The target is the bacterial Cupin 2 conserved barrel domain-containing protein.

Target sequence: MKHHKLDEMVKGWFVGAFVPSCLATDQCEVAIKRYAVGEKEDQHHHKVATEITAIVSGRVMMFEREWQAGDIITIEPGEATSFEALDNSVTVVVKMPSVAGDKYTGLAG

Starting minibinder sequence: NESASAAEGPNSPAGIARRAQRRRQRAALRQVIRIHRRWLREARGDPEWRRELRVAIQVIRAQIRQLQ

This is the structural model for those sequences.
Amino acid sequence: MKHHKLDEMVKGWFVGAFVPSCLATDQCEVAIKRYAVGEKEDQHHHKVATEITAIVSGRVMMFEREWQAGDIITIEPGEATSFEALDNSVTVVVKMPSVAGDKYTGLAG
Amino acid sequence: NESASAAEGPNSPAGIARRAQRRRQRAALRQVIRIHRRWLREARGDPEWRRELRVAIQVIRAQIRQLQ
């Protein structure tokens, strides 16, 4: 049995091919992310991974529109979006697979 | 990435590899659910955190279903 707290993880990522993690694997990445209002993540895309972002609470801006609790956004490889928390927000993120270096700044095209 | 994509048949080497990858991904996601269930048991007295953990489990289960 192993125990970790979410506060020990980098940006809420606790499963994947990175350190620290609760489970090291190249099959997926999983995060629970807590945002204060106004927090942002730069526009980026993946070439390999599909990312699923579920809004647990709050309101966020992704793909130039607002999303709220209950919305689940699937981001296919090559699709780019930034992120902004419009209220204090919590998201759950699943990416498959976990590939080092598969995050690219900006638009894919 | 492999240059030849979904055009290959399911019993080709690429098709076999994709099915094996999905199986490994499902297995990893099931381990993630076990982690969340442990956190859920430890989160007695924190109803908001427990709710967030339950949503996470639901999302992960949906992803496992998509990988069937």
């Amino acid at each position: 049995m192993k125990h970790h707290k979410l506060d020990e993880m980098v940006k809420g990522w606790f499963v994947g091919a990175f350190v620290p993690s609760c489970l090291a694997t190249d099959q997926c990445e999983v995060a629970i992310k807590r945002y204060a209002v106004g927090e942002k993540e730069d526009q980026h895309h993946h070439k390999v991974a599909t990312e699923i972002t579920a809004i647990v609470s709050g309101r966020v801006m992704m793909f130039e529109r607002e999303w709220q609790a209950g919305d689940i956004i699937t981001i296919e490889p090559g699709e780019a979006t930034s992120f902004e928390a419009l209220d204090n927000s919590v998201t759950v993120v699943v990416k498959m697979p976990s590939v080092a270096g598969d995050k690219y700044t900006g638009l894919a095209g | 990435n492999e240059s030849a994509s979904a055009a290959e048949g399911p019993n080709s080497p690429a098709g076999i590899a994709r099915r094996a990858q999905r199986r490994r991904q499902r297995a990893a996601l099931r381990q993630v659910i076990r982690i969340h269930r442990r956190w859920l048991r430890e989160a007695r007295g924190d109803p908001e955190w427990r709710r967030e953990l339950r949503v996470a489990i639901q999302v992960i289960r949906a992803q496992i279903r998509q990988l069937q």

Every structure and binding effect described here was predicted by computation, not measured.

## Variant 1: Q25H

Q25H, in the binder's first helix, was expected to hurt binding badly, and the starting design remained the incumbent. The glutamine had rested against Q27 in a target loop, whereas the histidine variant could not be placed on the target with confidence. A rigid ring may have suited this spot less well than a long, flexible amide side chain.

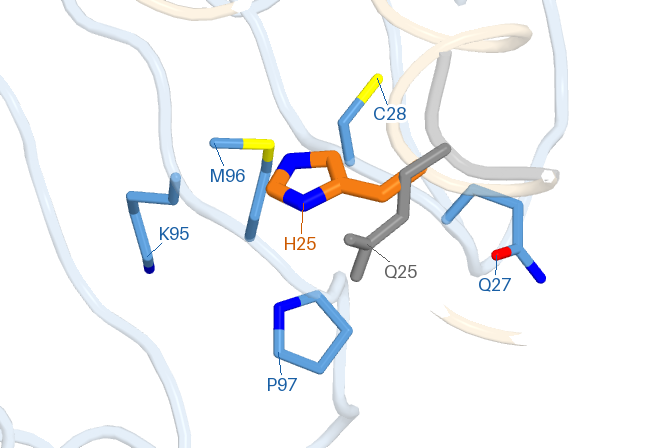
Q25H overlaid on the earlier pose, with the old side chain gray, the new one orange, and target residues including Q27, C28 and M96 blue. Throughout, dashed lines are the polar contacts of just the one model drawn; the discussion ignores those that don't recur across predictions.

## Variant 2: E42H/L53H

A histidine in each helix, E42H/L53H, was expected to hurt. Binder E42 had donated or accepted a hydrogen bond at target H3, and binder L53 had grazed target I32. The variant had no reliable binding geometry. Disturbing the hydrogen bond or bringing a polar ring toward isoleucine could each have contributed.

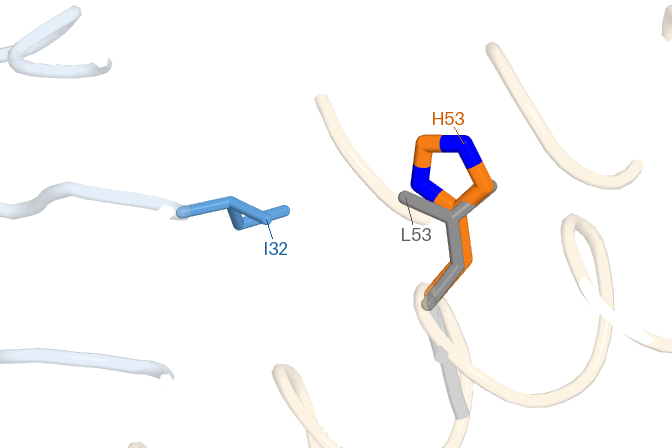
L53H superimposed on the earlier pose beside target I32.

## Variant 3: E52L

The prediction for E52L, in the second helix, was that it would hurt. The glutamate had formed a salt bridge with target R34 while lying against target V56 and V90, all on strands. Leucine could offer hydrocarbon to the valines but no charge to the arginine, which may explain why the binder's placement became uncertain.

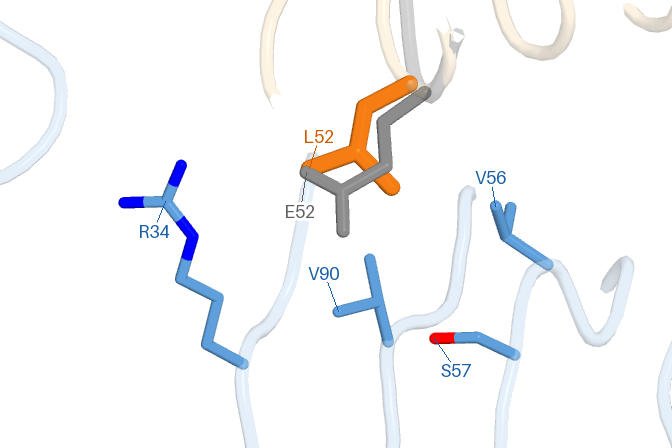
E52L among target R34, V56, S57 and V90.

## Variant 4: I35Y/L67A

Together, I35Y/L67A were expected to hurt severely. I35 in the binder's first helix had met target F14, and L67 near the end of the second had met target M96. No convincing complex emerged afterward. Tyrosine might have crowded the phenylalanine, and alanine might have fallen short of the methionine, but their effects could not be separated.

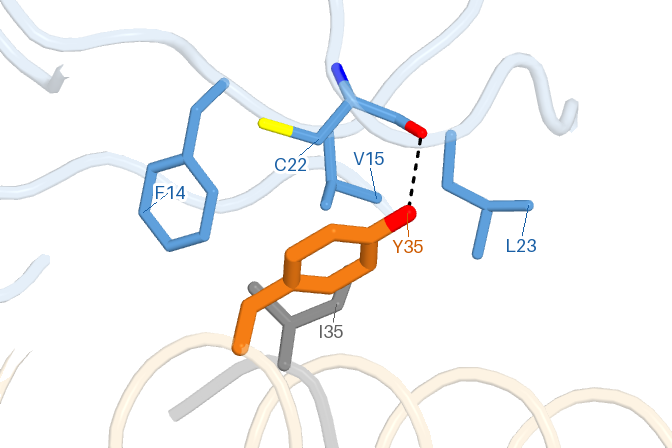
I35Y with target F14, V15, C22 and L23.

## Variant 5: V55W/L67I

V55W/L67I, both in the second helix, was expected to hurt. Binder V55 had sat against target V56, and binder L67 against target M96; the new contacts could not be established. Both replacements were hydrophobic, so shape was the likelier problem, whether the bulk of the indole or isoleucine's branch close to the backbone.

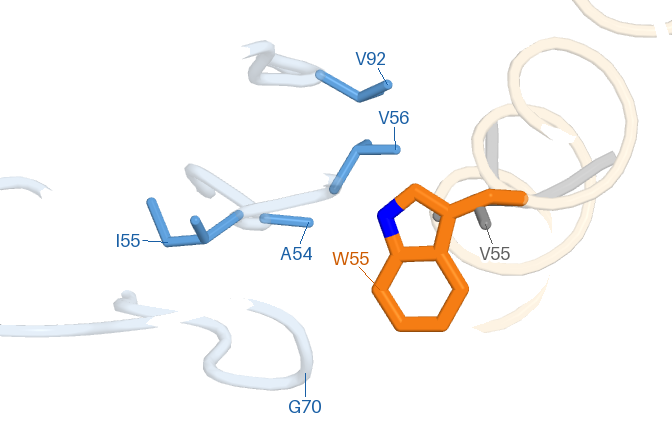
V55W on the earlier pose, near target A54, V56 and V92.

## Variant 6: W39L

Shrinking a first-helix side chain with W39L was expected to hurt. The tryptophan had spanned F14 on a target loop and I32 on a target strand. With leucine, the model gave no dependable arrangement of the two proteins. A broad, flat ring probably covered this stretch in a way that a smaller aliphatic group could not.

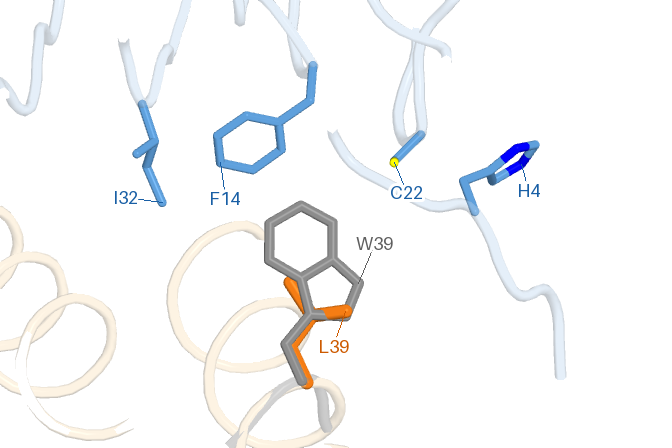
W39L overlaid on the earlier pose with target H4, F14, C22 and I32.

## Variant 7: L29W

L29W enlarged a residue in the first helix and was expected to hurt. The leucine had contacted C28 in a target loop, but the tryptophan variant's position was too uncertain to assign contacts. There may have been too little room for an indole, even though its hydrophobic character would suit a cysteine neighbour.

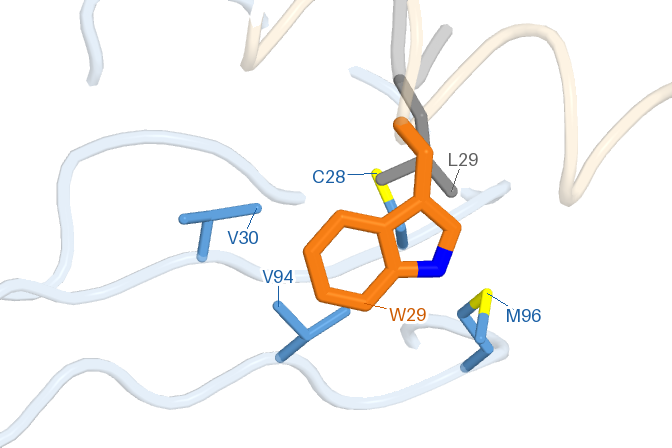
L29W set into the earlier pose among target C28, V30, V94 and M96.

## Variant 8: Q31I

Another first-helix change, Q31I, was expected to hurt. The glutamine had leaned on target L23. Isoleucine would seem a natural partner for leucine, yet no trustworthy placement resulted. The original contact did not explain this loss.

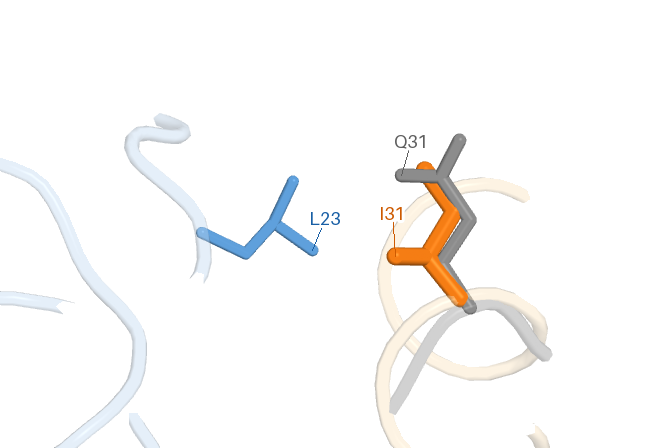
Q31I beside target L23, using the earlier pose.

## Variant 9: L53R

Introducing a positive charge into the second helix with L53R was expected to hurt. The leucine had made only glancing contact with target I32, and with arginine the binding mode was unresolved. Histidine here had also been part of a losing variant, so the position may have preferred a nonpolar residue, either for the interface or for the binder's own fold.

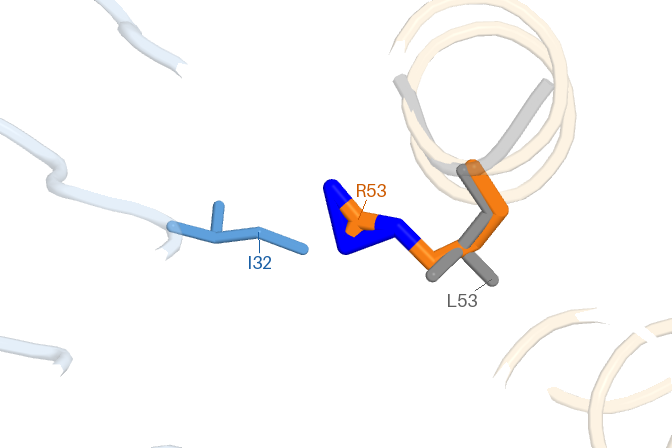
L53R superimposed on the earlier pose next to target I32.

## Variant 10: E42Q

E42Q, in the first helix, was expected to help, and this variant became the incumbent. The glutamate's hydrogen bond to target H3 disappeared, and the glutamine found no consistent partner. The binder shifted, bringing its L29 against target M96, its V32 against target L23 and its W39 against target C22. Meanwhile binder R24, Q31 and V32 lost their respective contacts with target Q27, L23 and V15.

Removing the charge while keeping the side chain's shape may have allowed a better overall seating. The contacts at position 42 itself did not account for the gain.

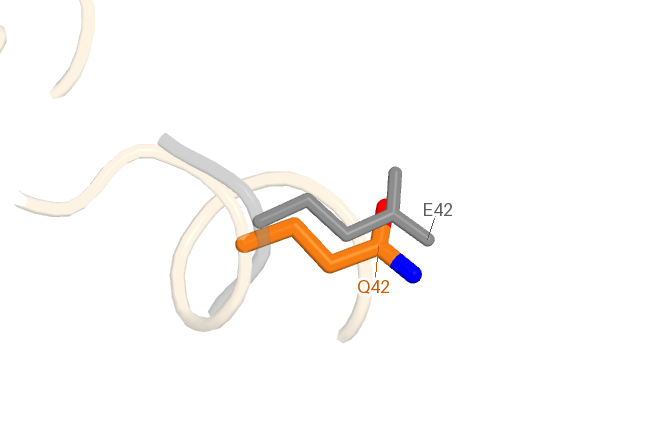
E42Q with the old binder laid onto the new pose and no target residue near enough to draw.

## Variant 11: R51K/V59I

On the E42Q background, R51K/V59I was expected to hurt greatly. In the incumbent's second helix, R51 had lain against target V56, and V59 against target I52 and V94. Although both changes were conservative, the variant could not be docked convincingly. An extra methyl group at 59 might have overfilled a snug site, though the lysine could also have been responsible.

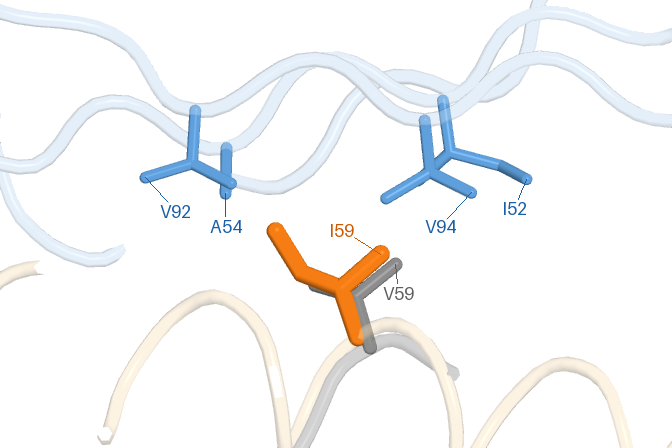
V59I on the earlier pose, facing target I52, A54, V92 and V94.

## Variant 12: Q25T

The first-helix change Q25T was expected to hurt. In the incumbent, the glutamine only brushed target Q27, whereas threonine sat against it and formed a hydrogen bond. Binder Q21 also gained a hydrogen bond to that residue, and binder V32 and A56 picked up target V15 and V92, respectively.

In exchange, binder L29 lost target M96, binder V32 lost target L23, and binder R51 lost target V56. The new hydrogen bonds may not have repaid that packing, since polar groups must give up water to pair with each other.

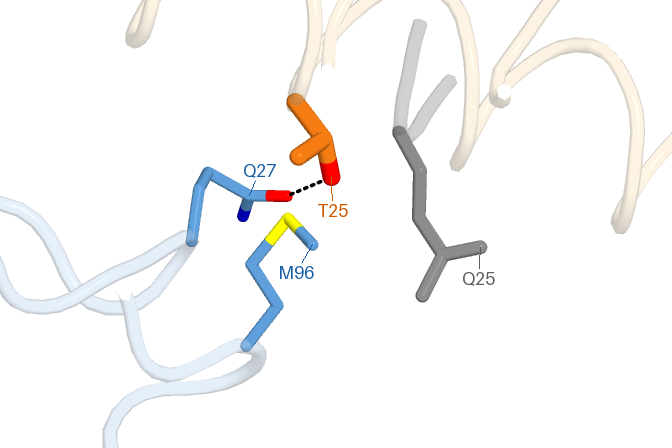
Q25T with target Q27 and M96.

## Variant 13: S3A

S3A was expected to make little difference, and the incumbent stayed. The position lay in a loop near the binder's N-terminus, where neither serine nor alanine made lasting contact with the target. The hydroxyl presumably had no role at the interface.

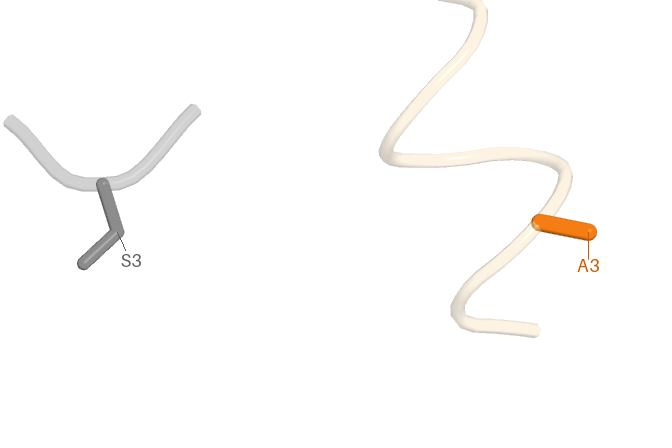
S3A with the old binder overlaid on the new pose, too far from the target for any of its residues to appear.

## Variant 14: A56E

A56E, in the second helix, was expected to hurt a great deal. The alanine had lightly touched V30 and V92 on the target's strands, and the glutamate variant had no well-defined placement. A larger, charged side chain would probably be cramped against these valines and would lose water without gaining a polar partner.

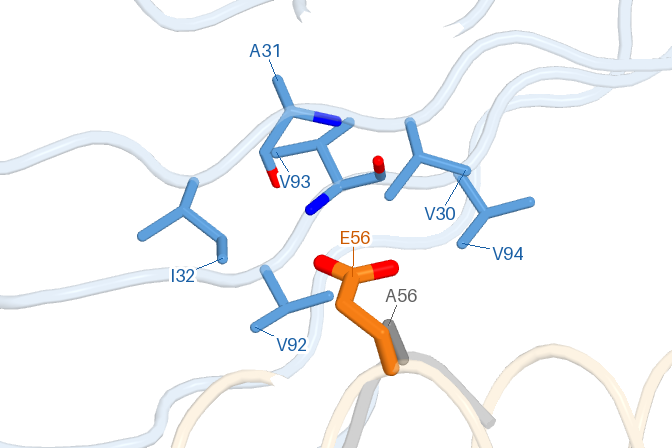
A56E placed on the earlier pose near target V30, I32, V92 and V94.

## Variant 15: A28G/Q63R

The pair A28G/Q63R was expected to hurt markedly. Binder A28 had contacted target Q27, while binder Q63 had reached target I52 and M96. The variant's own interface was uncertain. Glycine could have loosened the first helix, and arginine could have pushed a charge from the second into hydrophobic surroundings; neither was tested alone.

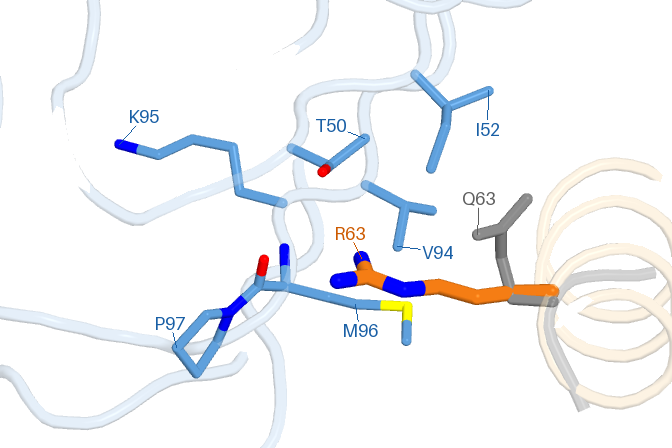
Q63R overlaid on the earlier pose with target I52, V94, K95 and M96.

## Variant 16: A56L/V59F

Enlarging two second-helix residues with A56L/V59F was expected to hurt badly. Binder A56 had skimmed target V30 and V92, and binder V59 had nestled against target I52 and V94. No credible pose survived the changes. These positions lay about a helical turn apart, and extra bulk at either may have held the helix off the target's sheet, consistent with the earlier variants carrying A56E or V59I.

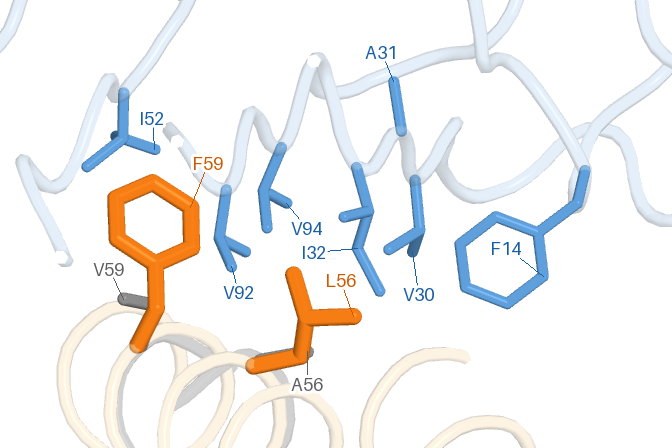
A56L/V59F on the earlier pose, with target residues including V30, I52, V92 and V94.

## Variant 17: A28E/E52D

For A28E/E52D, the expectation was that it would hurt severely. Binder A28 had sat beside target Q27, and binder E52 had combined its salt bridge to target R34 with contacts to target I32 and V90. The replacements could not be located reliably. Aspartate kept the charge but may have lacked the reach, while glutamate at 28 may have been too large. Either could have driven the loss.

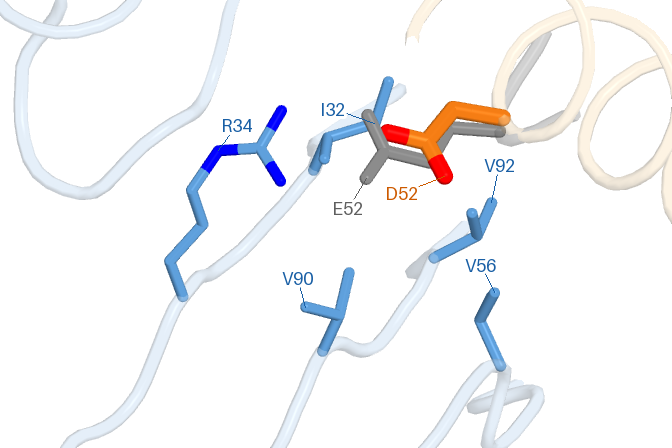
E52D superimposed on the earlier pose near target I32, R34, V56 and V90.

## Variant 18: I60W/Q63V

I60W/Q63V, in the second helix, was expected to help greatly, and it joined E42Q in a new incumbent. Isoleucine at 60 had contacted only target V94, but tryptophan spread across target V30, V92, V93 and V94. Valine at 63 kept the glutamine's contact with target I52 and gave up target M96.

The binder shifted again. Its R24 and Q31 regained target Q27 and L23, respectively, and its Q25 reached target M96. Binder A28 left target Q27, and binder L29 left target C28 and M96. An indole covering the valine-rich sheet was an attractive explanation, but a nonpolar residue beside target I52 could also have helped, so the credit belonged to the pair.

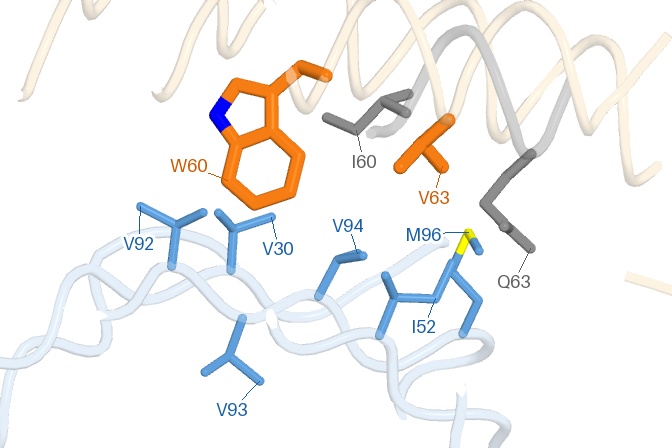
I60W/Q63V against target V30, I52, V92, V93, V94 and M96.

## Variant 19: S3A/E48D

S3A/E48D was expected to leave binding about the same and was not carried forward. Neither binder position, 3 in the loop or 48 in the second helix, engaged the target consistently before or after. Shortening this glutamate probably mattered little because it had no partner across the interface.

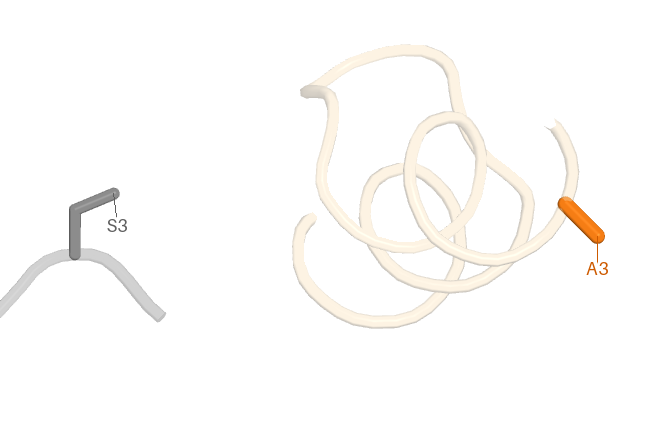
S3A with the old binder laid onto the new pose and no target residue within drawing range.

## The resulting design

The best design was variant 18, carrying E42Q/I60W/Q63V. It was predicted to bind far better than the start, and its interface was modelled with confidence.

Final sequence: NESASAAEGPNSPAGIARRAQRRRQRAALRQVIRIHRRWLRQARGDPEWRRELRVAIQVWRAVIRQLQ

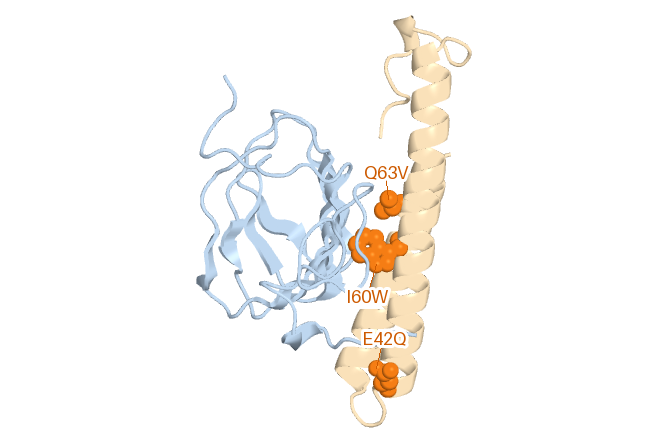
The whole final complex, with the target pale blue, the binder pale orange and the side chains changed by E42Q/I60W/Q63V as orange spheres.

## What the target wanted

The predictions favored a closely fitted hydrophobic face against the target's strands. In the binder's second helix, that meant a large aromatic at W60 over target V30 and V92 through V94, with compact valines at 55, 59 and 63 and a small alanine at 56. At one end, binder L67 reached target M96. At the other, binder W49 lay against target L6, I32 and R34, and binder E52 supplied a full-length acidic side chain for the salt bridge to target R34.

In the first helix, the favored design gathered V32, I35, H36 and W39 around target F14, and the large ring at 39 was preferred to leucine. In the final model, that tryptophan also touched target L6 and hydrogen-bonded to the backbone of target H4. Long polar side chains served along the target's loops, with binder R24 and Q25 at target Q27 and binder Q31 at target L23. Neutral glutamine was preferred to glutamate at binder position 42, where it ultimately hydrogen-bonded to target H3.

The predictions argued against charge at binder positions 53 and 56, loss of the acid at 52, a bulky ring at 29, and the replacements tried for the glutamines at 25 and 31. Replacing binder A28 or L67, enlarging 35, 55 or 59, and placing arginine at 63 also looked unfavorable, though only in paired changes. Added bulk accompanied a predicted gain only at position 60, facing the target's valine-rich sheet, and there it came with a smaller, nonpolar neighbour at 63.